A phenylalanine on a short loop is the landmark of this site, flanked by helices that offer a tryptophan, a tyrosine and two acidic side chains. The target is the antitoxin Xre/MbcA/ParS-like toxin-binding domain-containing protein from Caulobacter henricii, possibly just one domain of it, and the binder is a nanobody.

Target sequence: MRTMSRCMNADLDQAHDAELLLASGRALSGSELASTVQQIADRSGDILGSKEHAYTWLQSHLIPAFGGKTAQQIIAQGWGQAILDYLDELRYGGRG

Starting nanobody: EVQLVESGGGLVQAGGSLRLSCVASGITSDNNFRAWYRQPPGNERDWVATISPRFILYADSVKGRFTVSRDNAKNTLYLQMNSLEPEDTATYYCWDLRREIWGQGTLVTVSS

All structures and outcomes here are computed predictions, with no experiment to confirm them. Numbering is sequential along each chain, with no antibody scheme applied. Mutations are always in the nanobody, and each design is built from and compared with the reference, meaning the best design so far.

The first mutation is T50->V in CDR2, where the threonine hydrogen bonds to the backbone of target A65. The design ranks about the same as the starting reference. Valine gives up that bond and rests against target F66, the loop phenylalanine, so a nonpolar contact from a similarly shaped side chain may offset the loss.

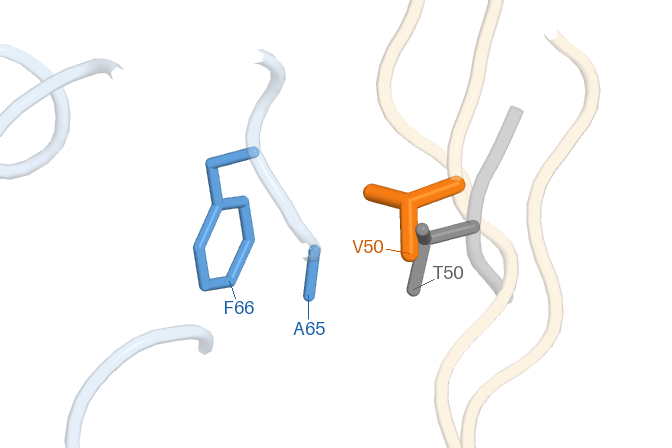
T50->V beside target A65 and F66, with the old side chain in gray, the new one in orange and target residues in blue. The close-ups each come from a single predicted structure, whose polar contacts are dashed; the description keeps to bonds found in a majority of the models.

L97->I/R98->K changes two CDR3 neighbors. The leucine lies against target Y86 and E89, while the arginine forms a salt bridge with E89 and touches target G93. The ranking holds steady. Isoleucine now meets target A65, lysine touches E89 and G93 without the bridge, and binder W95 picks up target P64. The new contacts may balance the lost ones.

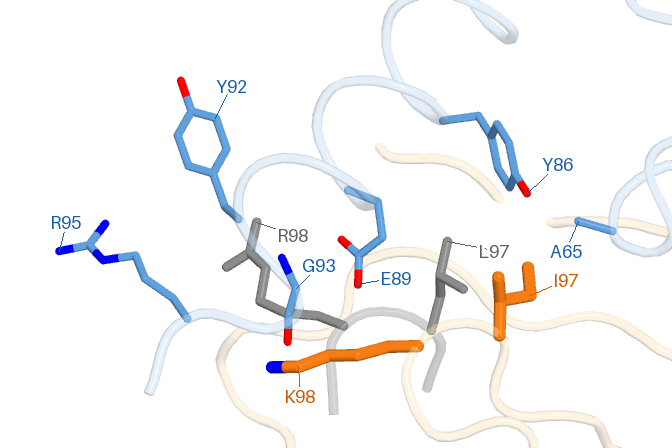
L97->I/R98->K with target A65, Y86, E89 and G93.

F33->V/R54->H pairs a CDR1 mutation with one in CDR2. The phenylalanine spans target F66, D85, Y86 and E89, and the arginine leans on target Q81. This design ranks level with the reference. Valine keeps only E89, adding a backbone hydrogen bond to it, while histidine keeps Q81 and hydrogen bonds to D85. Both mutations could be neutral, or they could cancel.

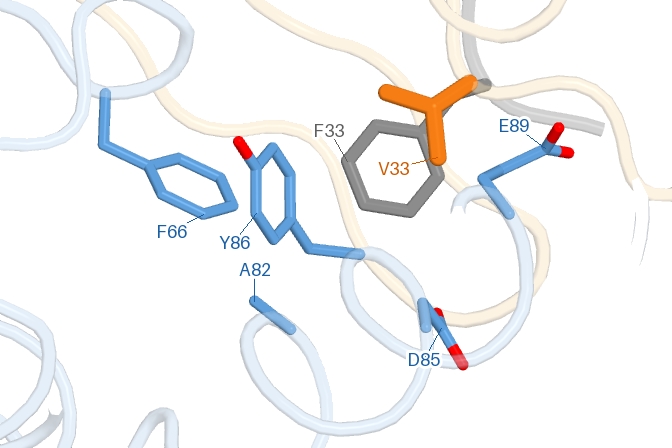
F33->V with target F66, D85, Y86 and E89.

L97->A trims the leucine that covers target Y86 and E89. There is no real change in rank. Alanine only grazes target A65 and binder L57 loses target I74, but binder Y37 gains a hydrogen bond to the backbone of target G67 and binder W95 reaches target P64. The leucine seems dispensable, perhaps because contacts with the target loop compensate.

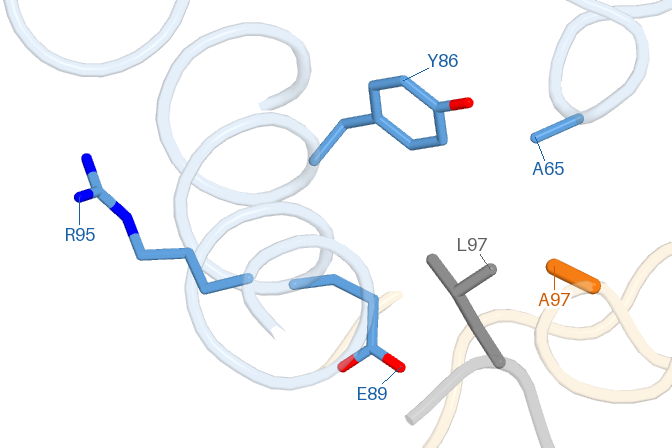
L97->A with target A65, Y86 and E89.

R54->V replaces the long, charged side chain beside target Q81 with a short hydrophobic one. It ties with the reference. Valine touches target W79, Q81 and A82, while binder L57 loses target I74. The arginine's positive charge apparently adds little here, even with the acidic target D85 nearby.

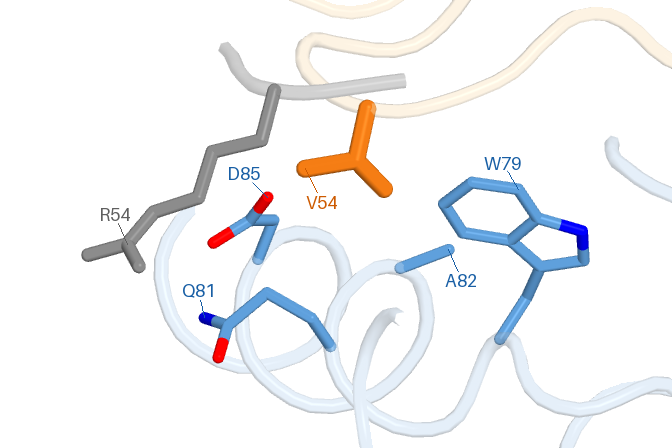
R54->V with target W79, Q81, A82 and D85.

F55->W enlarges a CDR2 ring that sits against target A23, W79, Q81 and A82. The rank is essentially unchanged. Of those partners tryptophan keeps only A82, adding target F66 and a hydrogen bond to target D85. Meanwhile binder F33 loses F66 and binder L57 loses target I74, so the bigger ring seems to redistribute contacts without a net gain.

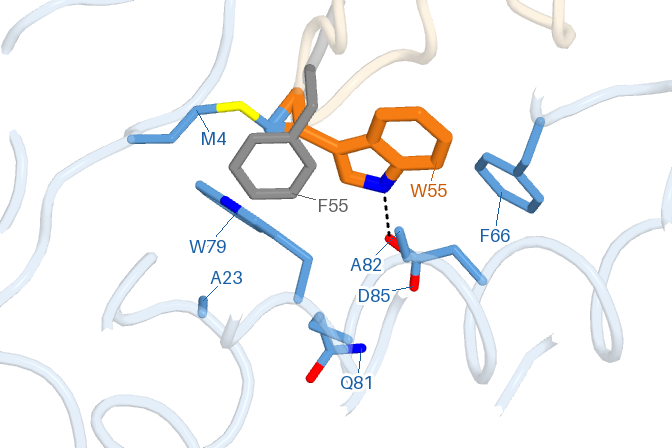
F55->W with target A23, F66, W79, Q81, A82 and D85.

F33->I swaps the ring spanning target F66, D85, Y86 and E89 for a branched aliphatic group. The design comes out about even. Isoleucine retains just Y86, but binder S52 and R54 add contacts with D85, and binder W47 meets target K69. An aromatic ring appears optional at position 33, possibly because other residues take up the slack.

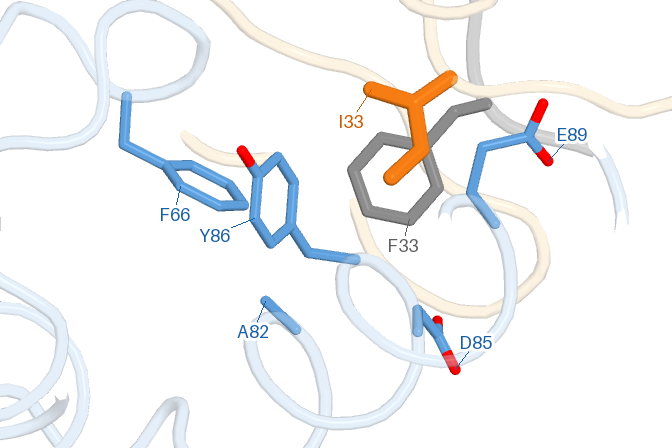
F33->I with target F66, D85, Y86 and E89.

L57->R puts a charge in place of the CDR2 leucine nestled among target F66, I74 and W79. It ranks far worse, and the starting design remains the reference. The variant cannot be placed on the target reliably, so there are no new contacts to read. The likely problem is that a long, charged side chain would have to shed water to enter a hydrophobic patch with no countercharge.

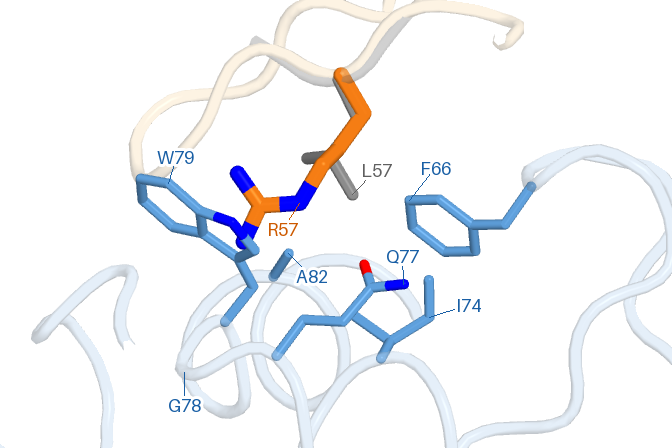
L57->R laid onto the reference pose, with target F66, I74 and W79.

S52->T/R54->H alters two CDR2 residues: a serine that hydrogen bonds to target D85, and the arginine on target Q81. This design ranks better and becomes the reference. Threonine keeps the hydrogen bond and also presses against target F66 and D85. Histidine keeps Q81 and adds its own hydrogen bond to D85, and binder F33 gains target A65. Two donors around one carboxylate, plus a methyl group near the loop, plausibly explain the gain, though neither mutation is tested alone.

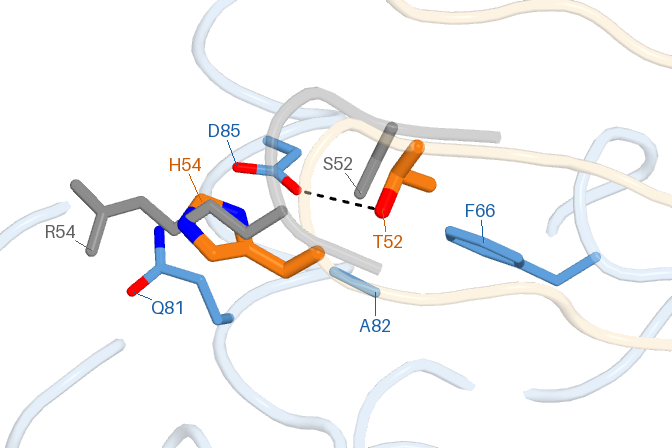
S52->T/R54->H with target F66, Q81, A82 and D85.

With T52 and H54 carried forward, F55->Y adds a hydroxyl to the ring touching target A23, W79, Q81 and A82. It ranks alongside the reference. Tyrosine hydrogen bonds to the backbone of target G78 but drops A23, and binder T52 slips off target F66. The new bond may only repay the lost packing.

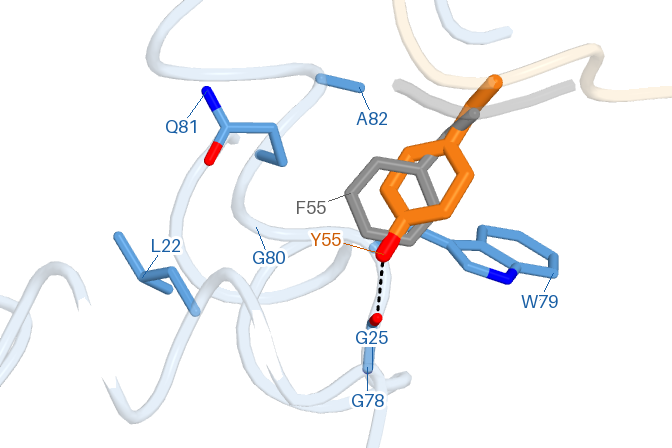
F55->Y with target G78, W79, Q81 and A82.

F55->S removes that same ring from its place against target A23, W79, Q81 and A82. The result ranks better, so S55 joins the reference. Serine touches only W79 and A82, and the contacts alone do not explain the improvement. One possibility, consistent with neither tryptophan nor tyrosine helping, is that a small residue lets CDR2 settle more comfortably against the target helix.

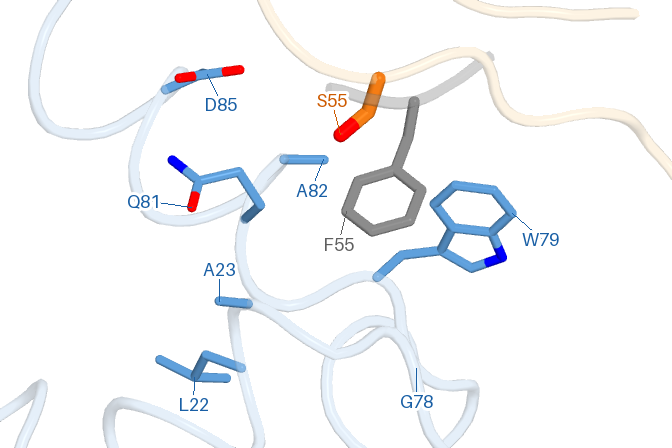
F55->S with target A23, W79, Q81 and A82.

T50->M lengthens a residue that, in the current reference, both hydrogen bonds to the backbone of target A65 and touches target F66. This one ranks far worse. Methionine keeps F66 but loses the bond, binder T52 loses F66, and binder Y37 now bonds to the A65 backbone. Since valine gives up the same hydrogen bond harmlessly in the starting design, size is the likelier cause: there may be little room beside the loop.

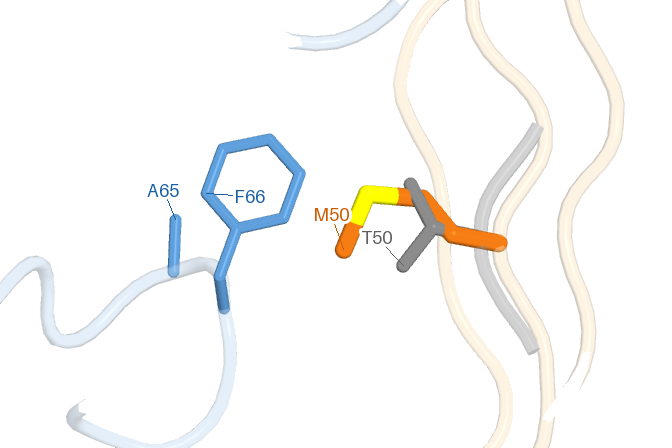
T50->M with target A65 and F66, the earlier binder laid onto the new pose.

F33->Y adds a hydroxyl to the CDR1 ring, here in contact with target F66, D85 and Y86. The design ranks far worse than the reference. Tyrosine hydrogen bonds to the Y86 backbone and touches target E89 but leaves F66, and binder D30 ends up near the like-charged E89. Leaving F66 is tolerated with isoleucine, so the cost more probably comes from accommodating the hydroxyl and bringing two acids together.

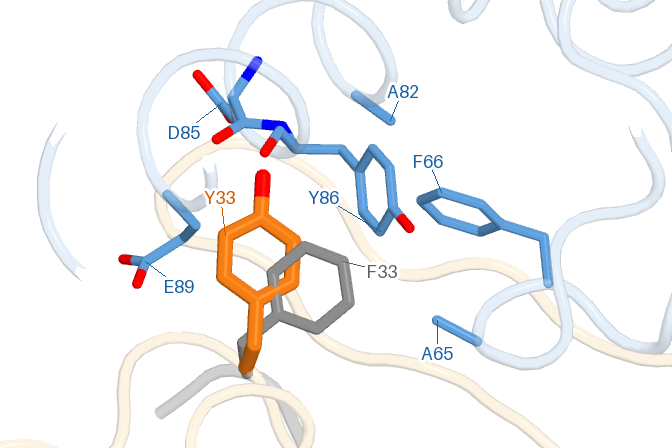
F33->Y with target F66, D85, Y86 and E89.

P53->R replaces a CDR2 proline that rests on target D85. The ranking stays about where it is. Arginine only brushes D85 and forms no salt bridge, while binder H54 gains a hydrogen bond to target Q81. Placing a positive charge near an acid seems to achieve little when the geometry does not pair them.

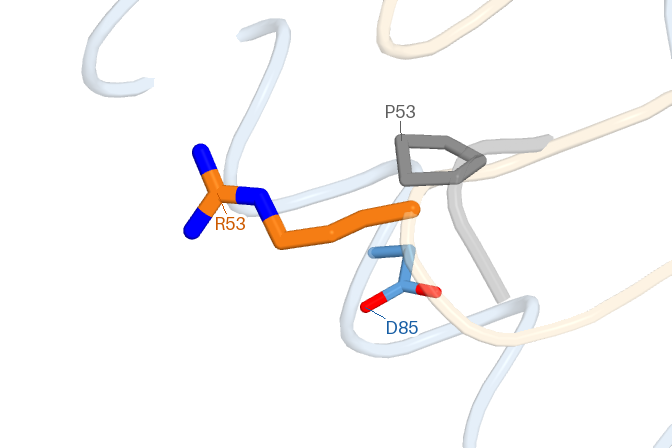
P53->R with target D85.

R98->K, now on its own, shortens the CDR3 side chain that forms a salt bridge with target E89. It ranks worse. Lysine touches E89 and target G93, but the bridge is gone, suggesting that arginine's reach and forked head suit this acid better. The same mutation is neutral alongside L97->I in the starting design, so its cost may depend on the surrounding residues.

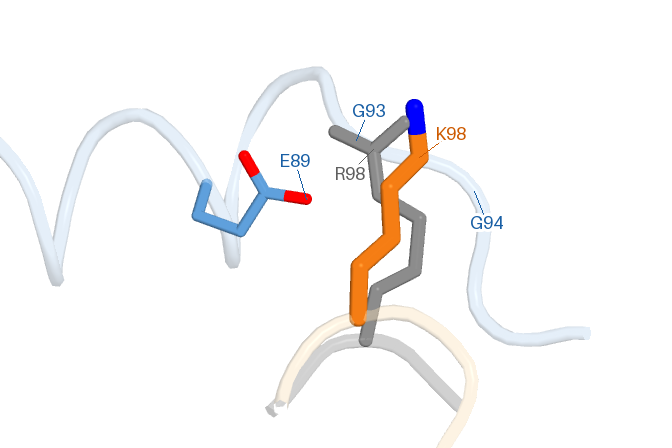
R98->K with target E89, G93 and G94.

L57->V takes one carbon from the leucine lying among target F66, I74 and W79. The design ranks better, and V57 is carried into the reference. Valine keeps I74 and W79 and lets go of F66, while binder S55 gains a hydrogen bond to the backbone of target A82. Unlike arginine, valine preserves the hydrophobic match, and its smaller size may let the neighboring serine move into bonding range.

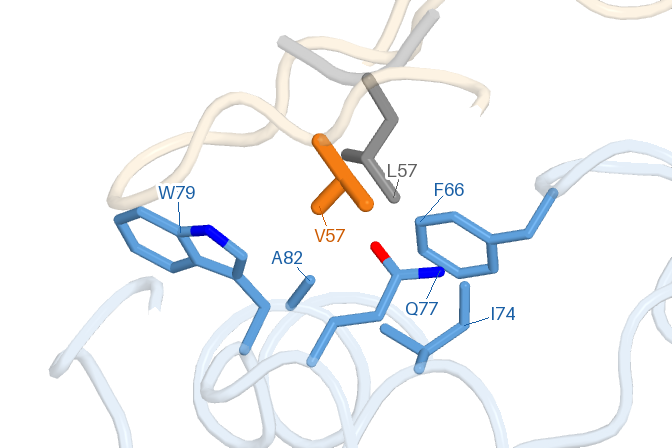
L57->V with target F66, I74, W79 and A82.

N31->R/P53->R introduces two arginines, one for a CDR1 asparagine with no lasting target contact and one for the proline on target D85. The pair makes no clear difference to the rank. Binder R31 reaches target Y92, R53 again just skims D85, and binder F33 trades D85 for target A65. Neither arginine forms a salt bridge, which may be why the added charge brings nothing.

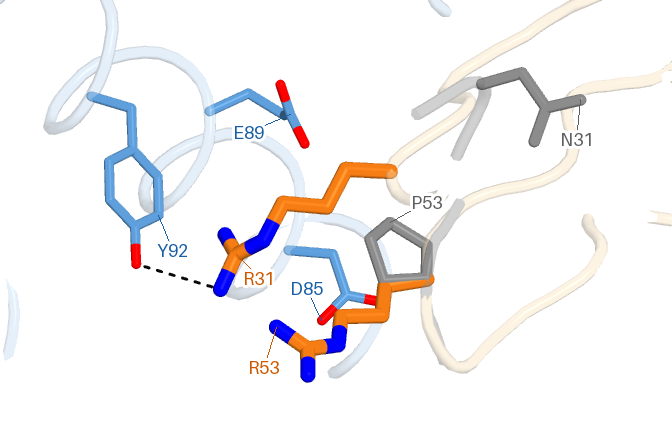
N31->R/P53->R with target D85, E89 and Y92, the earlier binder laid onto the new pose.

F33->E/R98->F changes both the ring on target F66, D85, Y86 and E89 and the arginine paired with E89. Together they rank far worse. The new glutamate sits close to E89, the new phenylalanine lies on target Y86, E89 and L90, and binder T52 loses F66. Binder W95 and L97 pick up contacts with the target loop. Replacing attraction to E89 with repulsion is the probable cause, although the blame cannot be divided between the mutations.

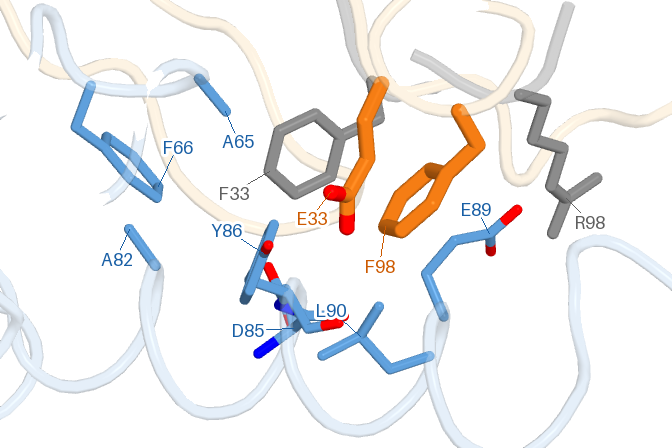
F33->E/R98->F with target F66, D85, Y86, E89 and L90.

F33->V/R99->Y shrinks that same CDR1 side chain on target F66, D85, Y86 and E89, and replaces a CDR3 arginine that has no regular partner on the target. The design is on a par with the reference. Valine touches only E89, tyrosine finds no stable contact either, and binder T52 loses F66. This again suggests that position 33 accepts a smaller nonpolar residue.

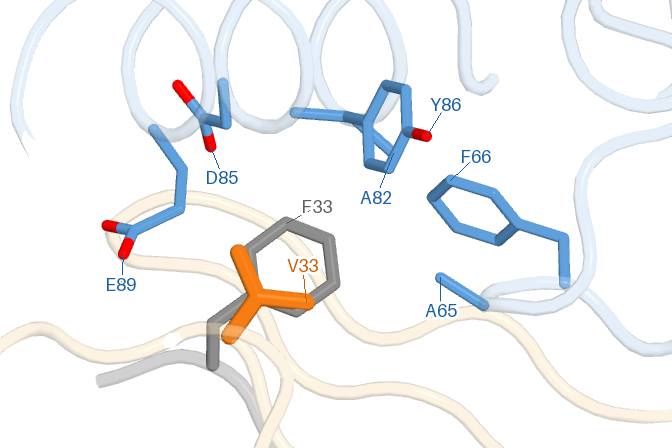
F33->V with target F66, D85, Y86 and E89.

The best design overall is S52->T/R54->H/F55->S/L57->V, with every retained mutation in CDR2. It ranks far better than the starting nanobody, and its interface is predicted with confidence.

Final sequence: EVQLVESGGGLVQAGGSLRLSCVASGITSDNNFRAWYRQPPGNERDWVATITPHSIVYADSVKGRFTVSRDNAKNTLYLQMNSLEPEDTATYYCWDLRREIWGQGTLVTVSS

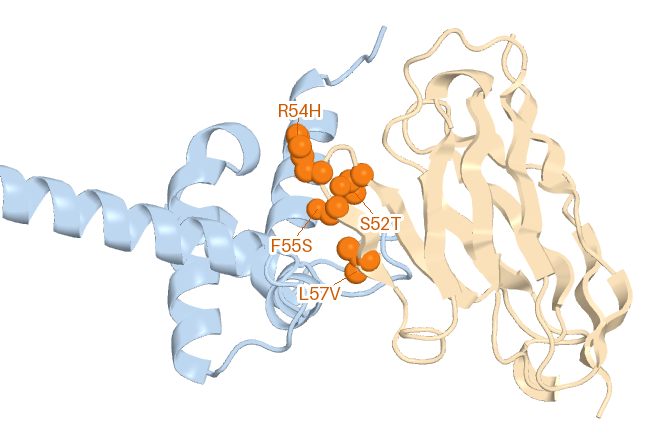
The whole final complex, with the target in pale blue, the binder in pale orange and the side chains that differ from the start as orange spheres.

Against this target, the predictions favor a compact CDR2 that matches the local chemistry. Target D85 is best served by hydrogen bond donors, here binder T52 and H54 together. The hydrophobic surface of target I74 and W79 suits a short aliphatic residue at binder position 57, and a serine at 55 is preferred to an aromatic ring beside target W79 and A82.

Around the target loop from P64 to K69, the modelled interface uses binder Y37, W47 and W95, none of which is varied, along with a small branched residue at 50, either threonine or valine. Near target Y86 and E89, the predictions favor a nonpolar side chain at binder position 33 and an arginine at 98 for the salt bridge, while 53 and 97 look more forgiving.

The changes to avoid in the binder are a long side chain at 50, arginine at 57, tyrosine at 33 and probably any acid close to target E89. Extra bulk or unpaired positive charge brings no predicted gain in binding, whereas small, well-placed side chains in CDR2 do.